# Mutations at the interface of a minibinder and a putative integrase domain

The binder covered a mostly helical surface of the target, where arginines and other polar side chains surrounded a phenylalanine and a leucine-bearing loop. The target was a putative integrase N-terminal domain-containing protein from a Gammaproteobacteria bacterium.

Target sequence: MRQLHFDLLRLLEDDRRGSHATRRARRFALAQAAETLHGLGYRGLRARGFKGRHVDALVAEWRRQGLSDGTVKNRLAHLRWLARRIGKPGIVRKDNASYGVGSPCGT

Starting binder sequence: MSDSELAKILEELKAEAKRLIANRASDEDAVAKMFKLMNKFERIKDATDDPEIQKEATDIQDDFYEKVIFPEQ

Predicted complex (target, then binder):
């Protein structure tokens, strides 16, 4: 298990707000983020070291893998939670469209 | 892609997940492969409105995270 993954789990354990389902989903989304960043070569990254470029890299890779805009938007919401927990809310931009993620209802 | 085609792909991915879990002690890349496979399950869930297909994919994802990533008592 990656050091970043351990950091993220510790932050999750410190925040017991939300339903069990929501916290479970957040654990999965953050585990995906840690593994994805490791596969992109971000080895040794700590949770407090997250920056906007890491968020950009995650979104780009998940979109390259073919994940829907809805899935990426959901993962961005969990990353915004992380950004708040580490005291850096600005590393995730407020507008999902800036990441190339549109409305999930694009019928 | 039809729900019939998605269900067939789901069964193929489920078999792959079982194989990766069974071999994870001998395959140093198994966890990384499982995370990519979980994203493939996510794509299936997004491609269909069938709640039974969505539930089966979710159950597999939950099982992976609970047994492999967070093996708690």

All structures and changes in binding described here were computed, and none has been checked by experiment. Residues belong to the binder unless identified as the target's.

Initially, binder helix 2 ran from target A31, Q32 and E35 to the target's G66–S68 loop and nearby T71. Helix 3 and the following loop faced target H5, L9, R24, R27 and F28.

## 1. Variant F35->S

F35->S was predicted to weaken binding greatly relative to the starting design. In helix 2, F35 had rested against target A31, Q32 and E35. Serine kept the backbone hydrogen bond to target Q32 and added another, but retained packing only with target E35. Neither that bond nor new packing by Y65 and I69 apparently made up for the ring.

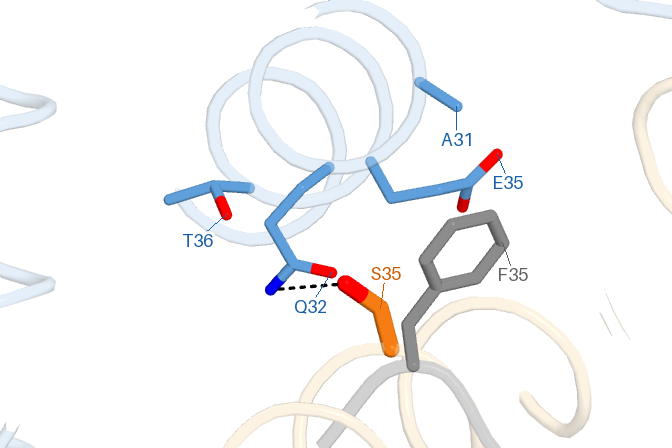
F35->S beside target A31, Q32 and E35, with the old side chain gray, the new one orange and target residues blue. Only one of the repeated predictions is pictured each time, with dashes for its possible hydrogen bonds; a bond that most other predictions lack is treated as absent in the text.

## 2. Variant M38->Q, E42->Y, Y65->L

Together, M38->Q, E42->Y and Y65->L were expected to reduce affinity sharply. M38 had grazed target Q32, E42 had lain against target L67 and T71, and Y65 had packed against target F28 while hydrogen-bonding to target Q32. The variant could not be placed reliably, leaving the responsible mutation unknown.

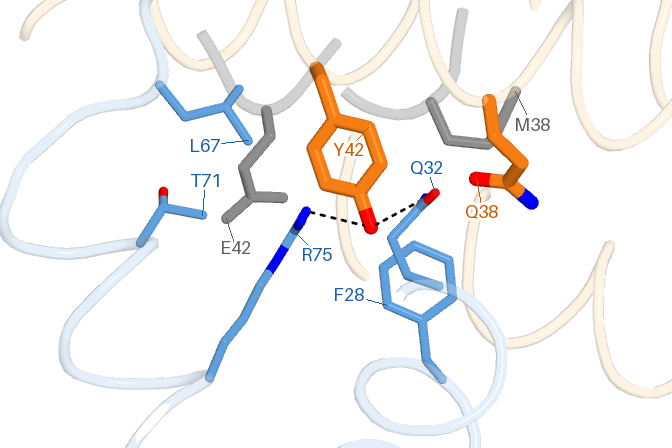
E42->Y and M38->Q with target F28, Q32, L67 and T71.

## 3. Variant I44->V, D62->F, F64->L

Combining I44->V, D62->F and F64->L was predicted to weaken binding substantially. Only D62, in helix 3, had made steady contact, including a salt bridge to target R24 that phenylalanine cannot form. No dependable pose emerged, and effects of the other mutations on the binder's fold could not be excluded.

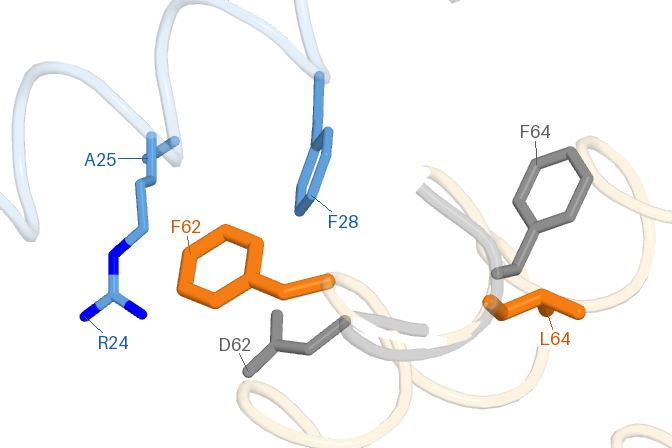
D62->F and F64->L with target R24, A25 and F28.

## 4. Variant D62->E

D62->E was expected to leave affinity essentially unchanged and was not retained. Glutamate preserved the salt bridge to target R24 and also reached target F28. The position evidently accommodated the longer acid without profiting from it.

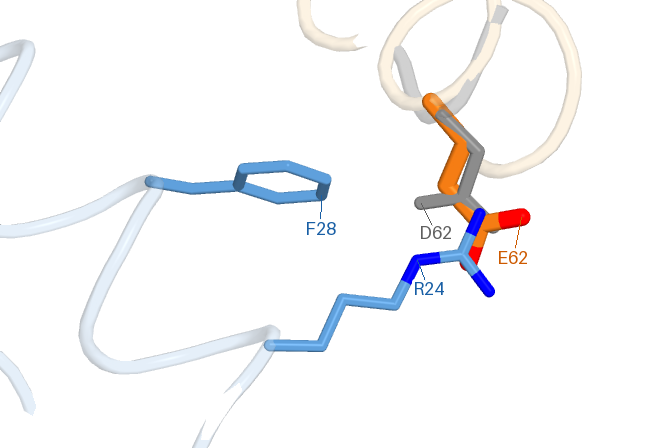
D62->E beside target R24 and F28.

## 5. Variant N39->T, E42->R, D46->H

The helix 2 mutations N39->T, E42->R and D46->H were predicted to weaken binding severely. N39 had hydrogen-bonded to target Q32, Q65 and R75, and D46 to target S68 and T71, with E42 packed between them. Disruption of this polar network was a plausible cause, although the variant's placement was uncertain.

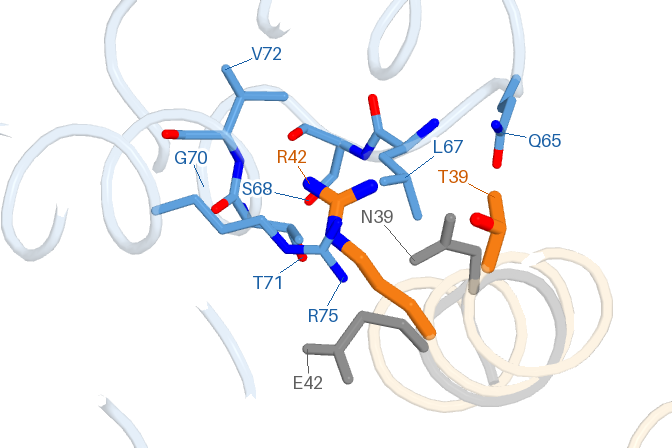
N39->T and E42->R, laid onto the earlier design's pose, with target Q65, L67, T71 and R75.

## 6. Variant E42->R

Alone, E42->R was expected to reduce affinity greatly. Glutamate had fitted against target L67 and T71, whereas arginine gave no reliable complex. A longer, positive side chain may have crowded this site or been repelled by nearby target R75.

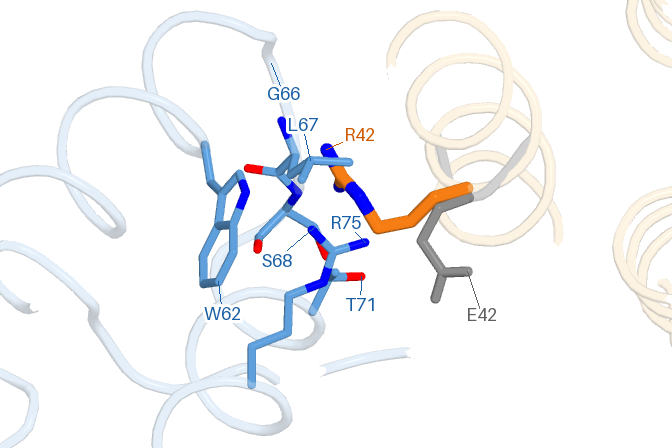
E42->R, laid onto the earlier design's pose, with target L67, T71 and R75.

## 7. Variant A32->Y, F35->L, D62->Q

A32->Y, F35->L and D62->Q were jointly predicted to weaken binding. Y32 gained packing against target E35 and G39, and V31 against target E35. However, L35 no longer reached target A31, and Q62 only brushed target R24 and F28, without a salt bridge. The added packing apparently failed to offset the other changes.

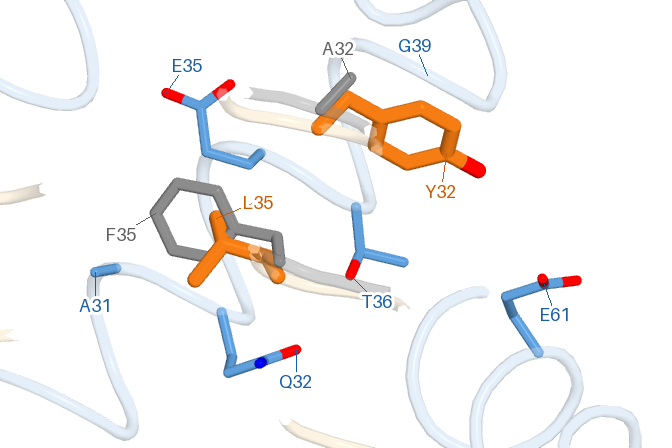
F35->L and A32->Y with target A31, Q32, E35 and G39.

## 8. Variant E42->Q, D62->N, E66->A

E42->Q, D62->N and E66->A were expected to enhance affinity, and this variant replaced the starting design as the running best. Q42 kept the packing against target L67 and T71 and added a hydrogen bond to the latter. Glutamine is close to glutamate in size but can donate hydrogen bonds as well as accept them.

Meanwhile, positions 62 and 66 lost their salt bridges to target R24, and F70 lost contact with target H5. Those bridges thus appeared dispensable, although no single mutation could be credited with the gain.

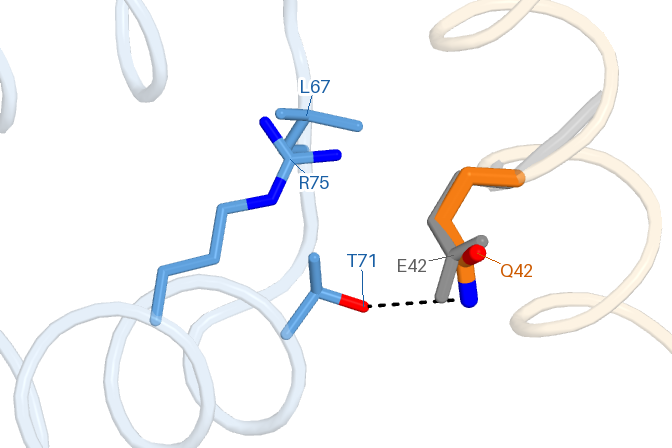
E42->Q beside target L67, T71 and R75.

## 9. Variant N62->L

Against the new running best, N62->L was predicted to weaken binding. Both side chains made only glancing contact with target R24, so the contacts did not explain the difference.

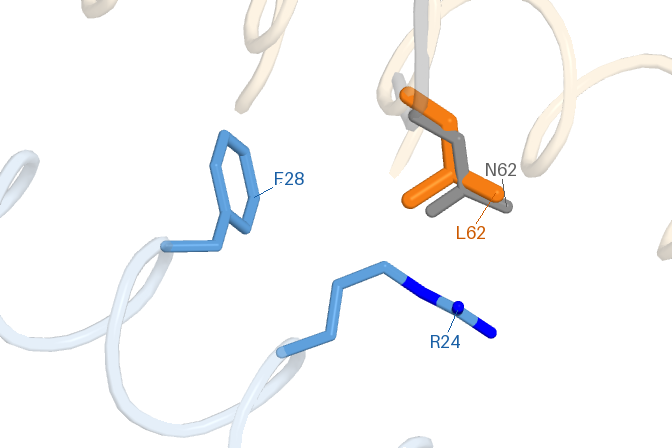
N62->L beside target R24 and F28.

## 10. Variant V31->Y, D46->T, Y65->T

The combination of V31->Y, D46->T and Y65->T was expected to reduce affinity markedly. Position 31 remained peripheral. T46 still touched target S68 but lacked aspartate's hydrogen bonds to target S68 and T71. T65 contacted target R27 and F28, but offered no ring to the latter. Either loss could have contributed.

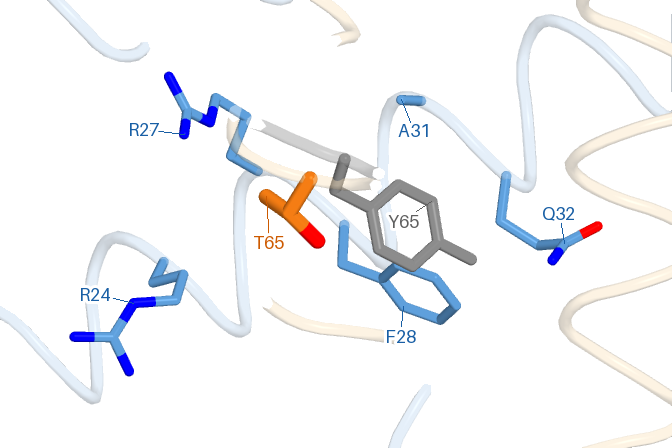
Y65->T with target R27, F28 and Q32.

## 11. Variant R43->H

R43->H was predicted to weaken binding greatly. Arginine had extended from helix 2 along target G66 and L67, and histidine exchanged that packing for a hydrogen bond to the backbone of target G66. This suggested that a long side chain lying against the loop mattered more than the new bond.

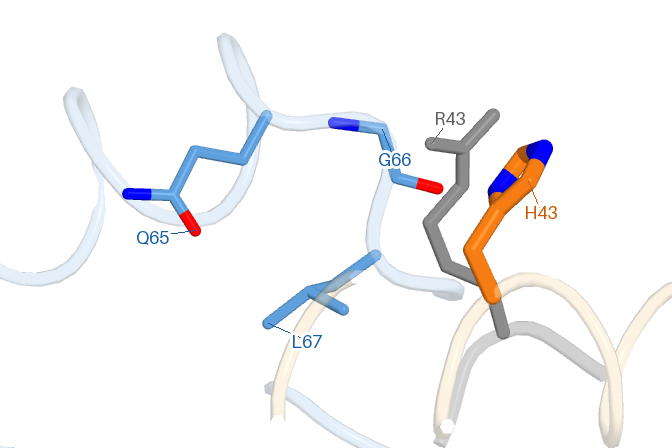
R43->H beside target Q65, G66 and L67.

## 12. Variant D46->R, Y65->F, F70->A

Introducing D46->R, Y65->F and F70->A was expected to reduce affinity steeply. These mutations reversed the charge facing target S68 and T71, removed the hydroxyl from the ring against target F28, and deleted the ring against target R27. Their effects could not be separated, and no trustworthy pose was obtained.

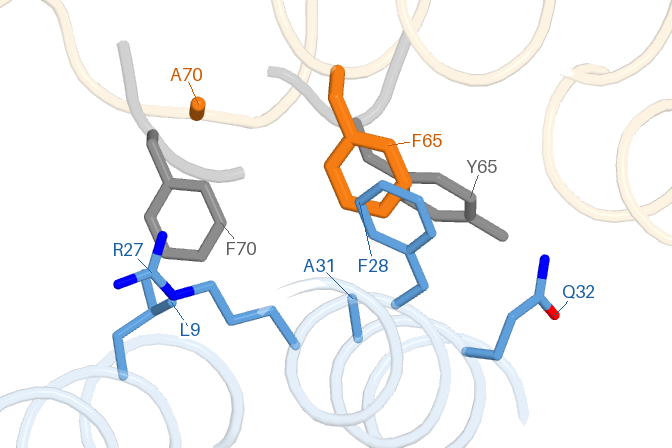
Y65->F and F70->A, laid onto the earlier design's pose, with target L9, R27 and F28.

## 13. Variant N39->D, D46->I, V68->M

N39->D, D46->I and V68->M were predicted to weaken binding severely. V68 had only skimmed target M1, whereas N39 and D46 had supplied hydrogen bonds. Aspartate lacks asparagine's donor group, and an isoleucine side chain cannot hydrogen-bond to target S68 or T71. These losses may explain why the binding arrangement became uncertain.

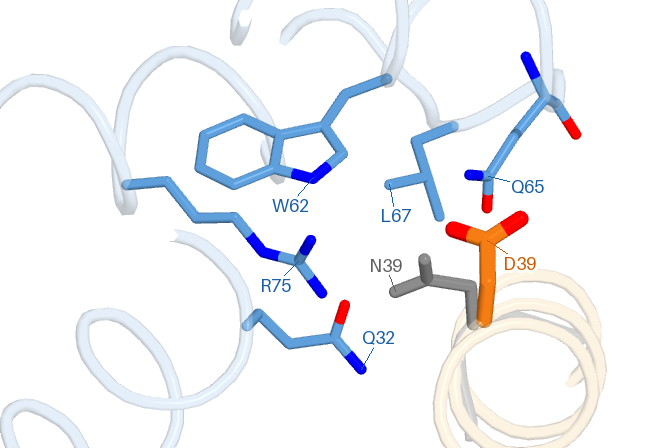
N39->D, laid onto the earlier design's pose, with target Q32, Q65 and R75.

## 14. Variant R43->K, I69->L, F70->V

Together, R43->K, I69->L and F70->V were expected to reduce affinity. Lysine preserved packing against target G66 and L67 and hydrogen-bonded to the backbone of target Q65. However, I69's packing against target H5, L9 and A31 gave way to marginal contacts, and position 70 lost target R27. Looser packing near the binder's C-terminus seemed the likelier cause.

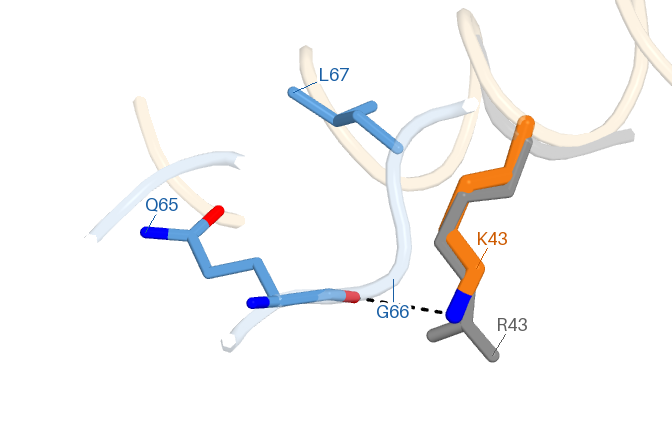
R43->K beside target Q65, G66 and L67.

## 15. Variant N23->G

N23->G was predicted to strengthen binding and was carried into the running best. Neither residue at this helix 1 position made steady target contact. Elsewhere, E28 gained a salt bridge to target R2 and N62 a hydrogen bond to target R24, while Q42 lost its bond to target T71. Glycine may have eased the turn into helix 2, but the contacts did not establish a mechanism.

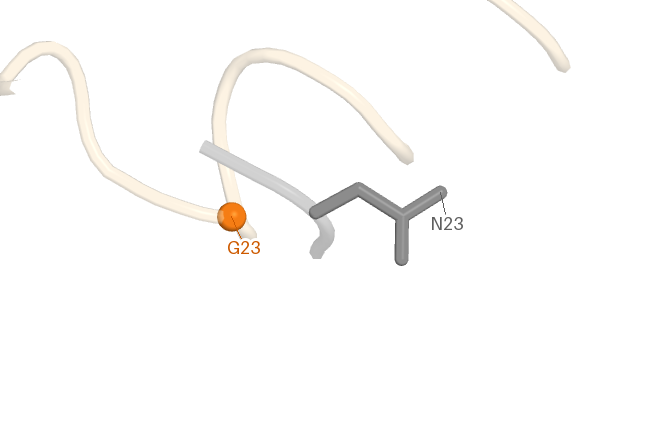
N23->G, with no target residue close enough to be drawn.

## 16. Variant I9->L, T58->F, N62->L

I9->L, T58->F and N62->L were expected to reduce affinity relative to the updated running best. Position 9 stayed off the interface, F58 grazed target R24 and F28, and L62 packed against both at the expense of the hydrogen bond to target R24. Q42 regained its bond to target T71, but E28 lost its salt bridge, and Y65 lost packing with target R24 and a hydrogen bond to target R27. The lost polar contacts may have outweighed the gains.

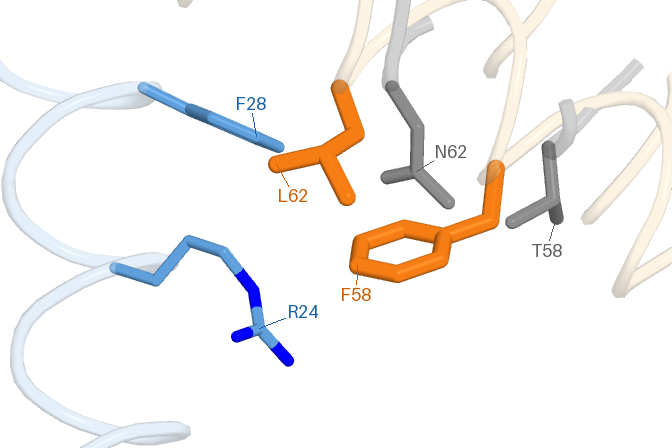
N62->L and T58->F with target R24 and F28.

## 17. Variant N62->L, F64->L, A66->D

The helix 3 mutations N62->L, F64->L and A66->D were predicted to weaken binding sharply. L62 traded the hydrogen bond to target R24 for packing against target F28, while neither L64 nor D66 engaged the target steadily. The E28 salt bridge disappeared, as did packing of Q61 against target F28 and Y65 against target R24. Restoring an acid at position 66 did not restore its earlier salt bridge.

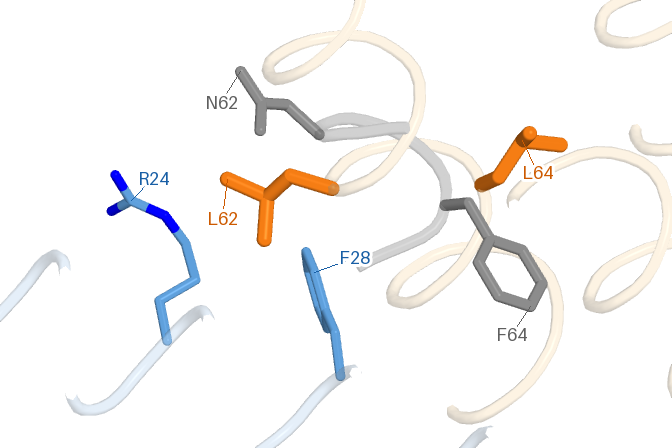
N62->L and F64->L with target R24 and F28.

## 18. Variant N62->L

N62->L alone, now in the design carrying G23, was expected to reduce affinity. Leucine lay against target R24 without hydrogen-bonding, E28 lost its bridge to target R2, and Q61 lost its packing against target F28. Together with variant 9, this suggested that a polar residue suited the arginine's surroundings better than a hydrophobic one.

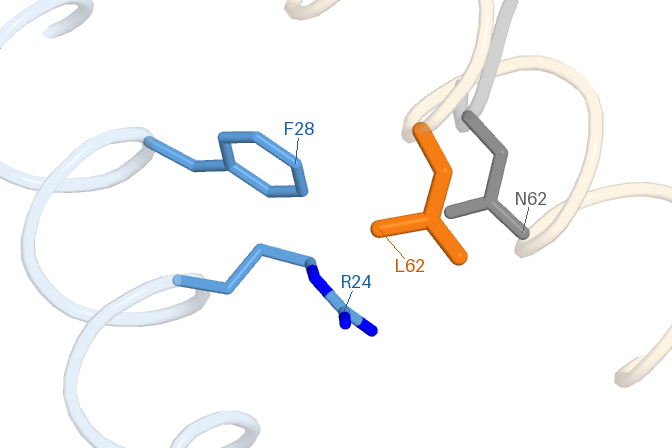
N62->L next to target R24 and F28.

## Final design and target preferences

The overall best was variant 15, carrying N23->G, E42->Q, D62->N and E66->A. Its interface was modeled with confidence, and its mutations together were predicted to strengthen binding greatly over the start.

Final binder sequence: MSDSELAKILEELKAEAKRLIAGRASDEDAVAKMFKLMNKFQRIKDATDDPEIQKEATDIQNDFYAKVIFPEQ

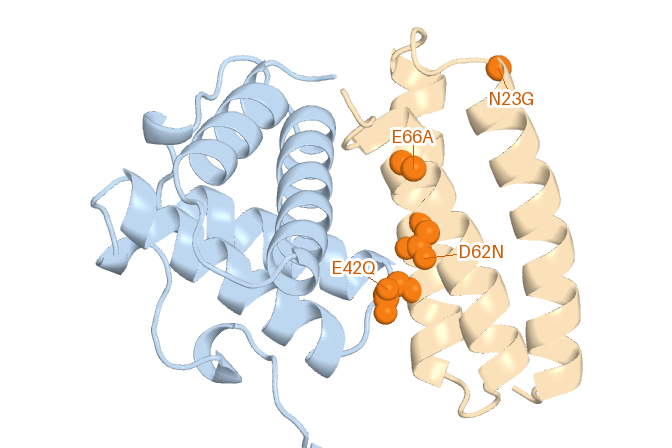
The final complex, with the target pale blue, the binder pale orange and side chains that differ from the start as orange spheres.

On helix 2, the predictions favored phenylalanine at 35 against target A31, Q32 and E35, and a long side chain such as arginine at 43 along target G66 and L67. They also favored a polar set, supported mostly by combined mutations: asparagine at 39 for target Q32, Q65 and R75, glutamine at 42 against target L67 and T71, and aspartate at 46 for target S68 and T71.

Around helix 3, the favored design placed a polar residue at 62 beside target R24, with Y65, I69 and F70 covering the patch around target R27, F28 and A31, although these three were never changed singly. Away from the interface, glycine was favored at 23.

The predictions argued against serine at 35, arginine at 42, histidine at 43 and leucine at 62. Overall, they favored preserving both packing and polar fit over adding an isolated hydrogen bond or hydrophobic contact, and they did not require an acid opposite target R24.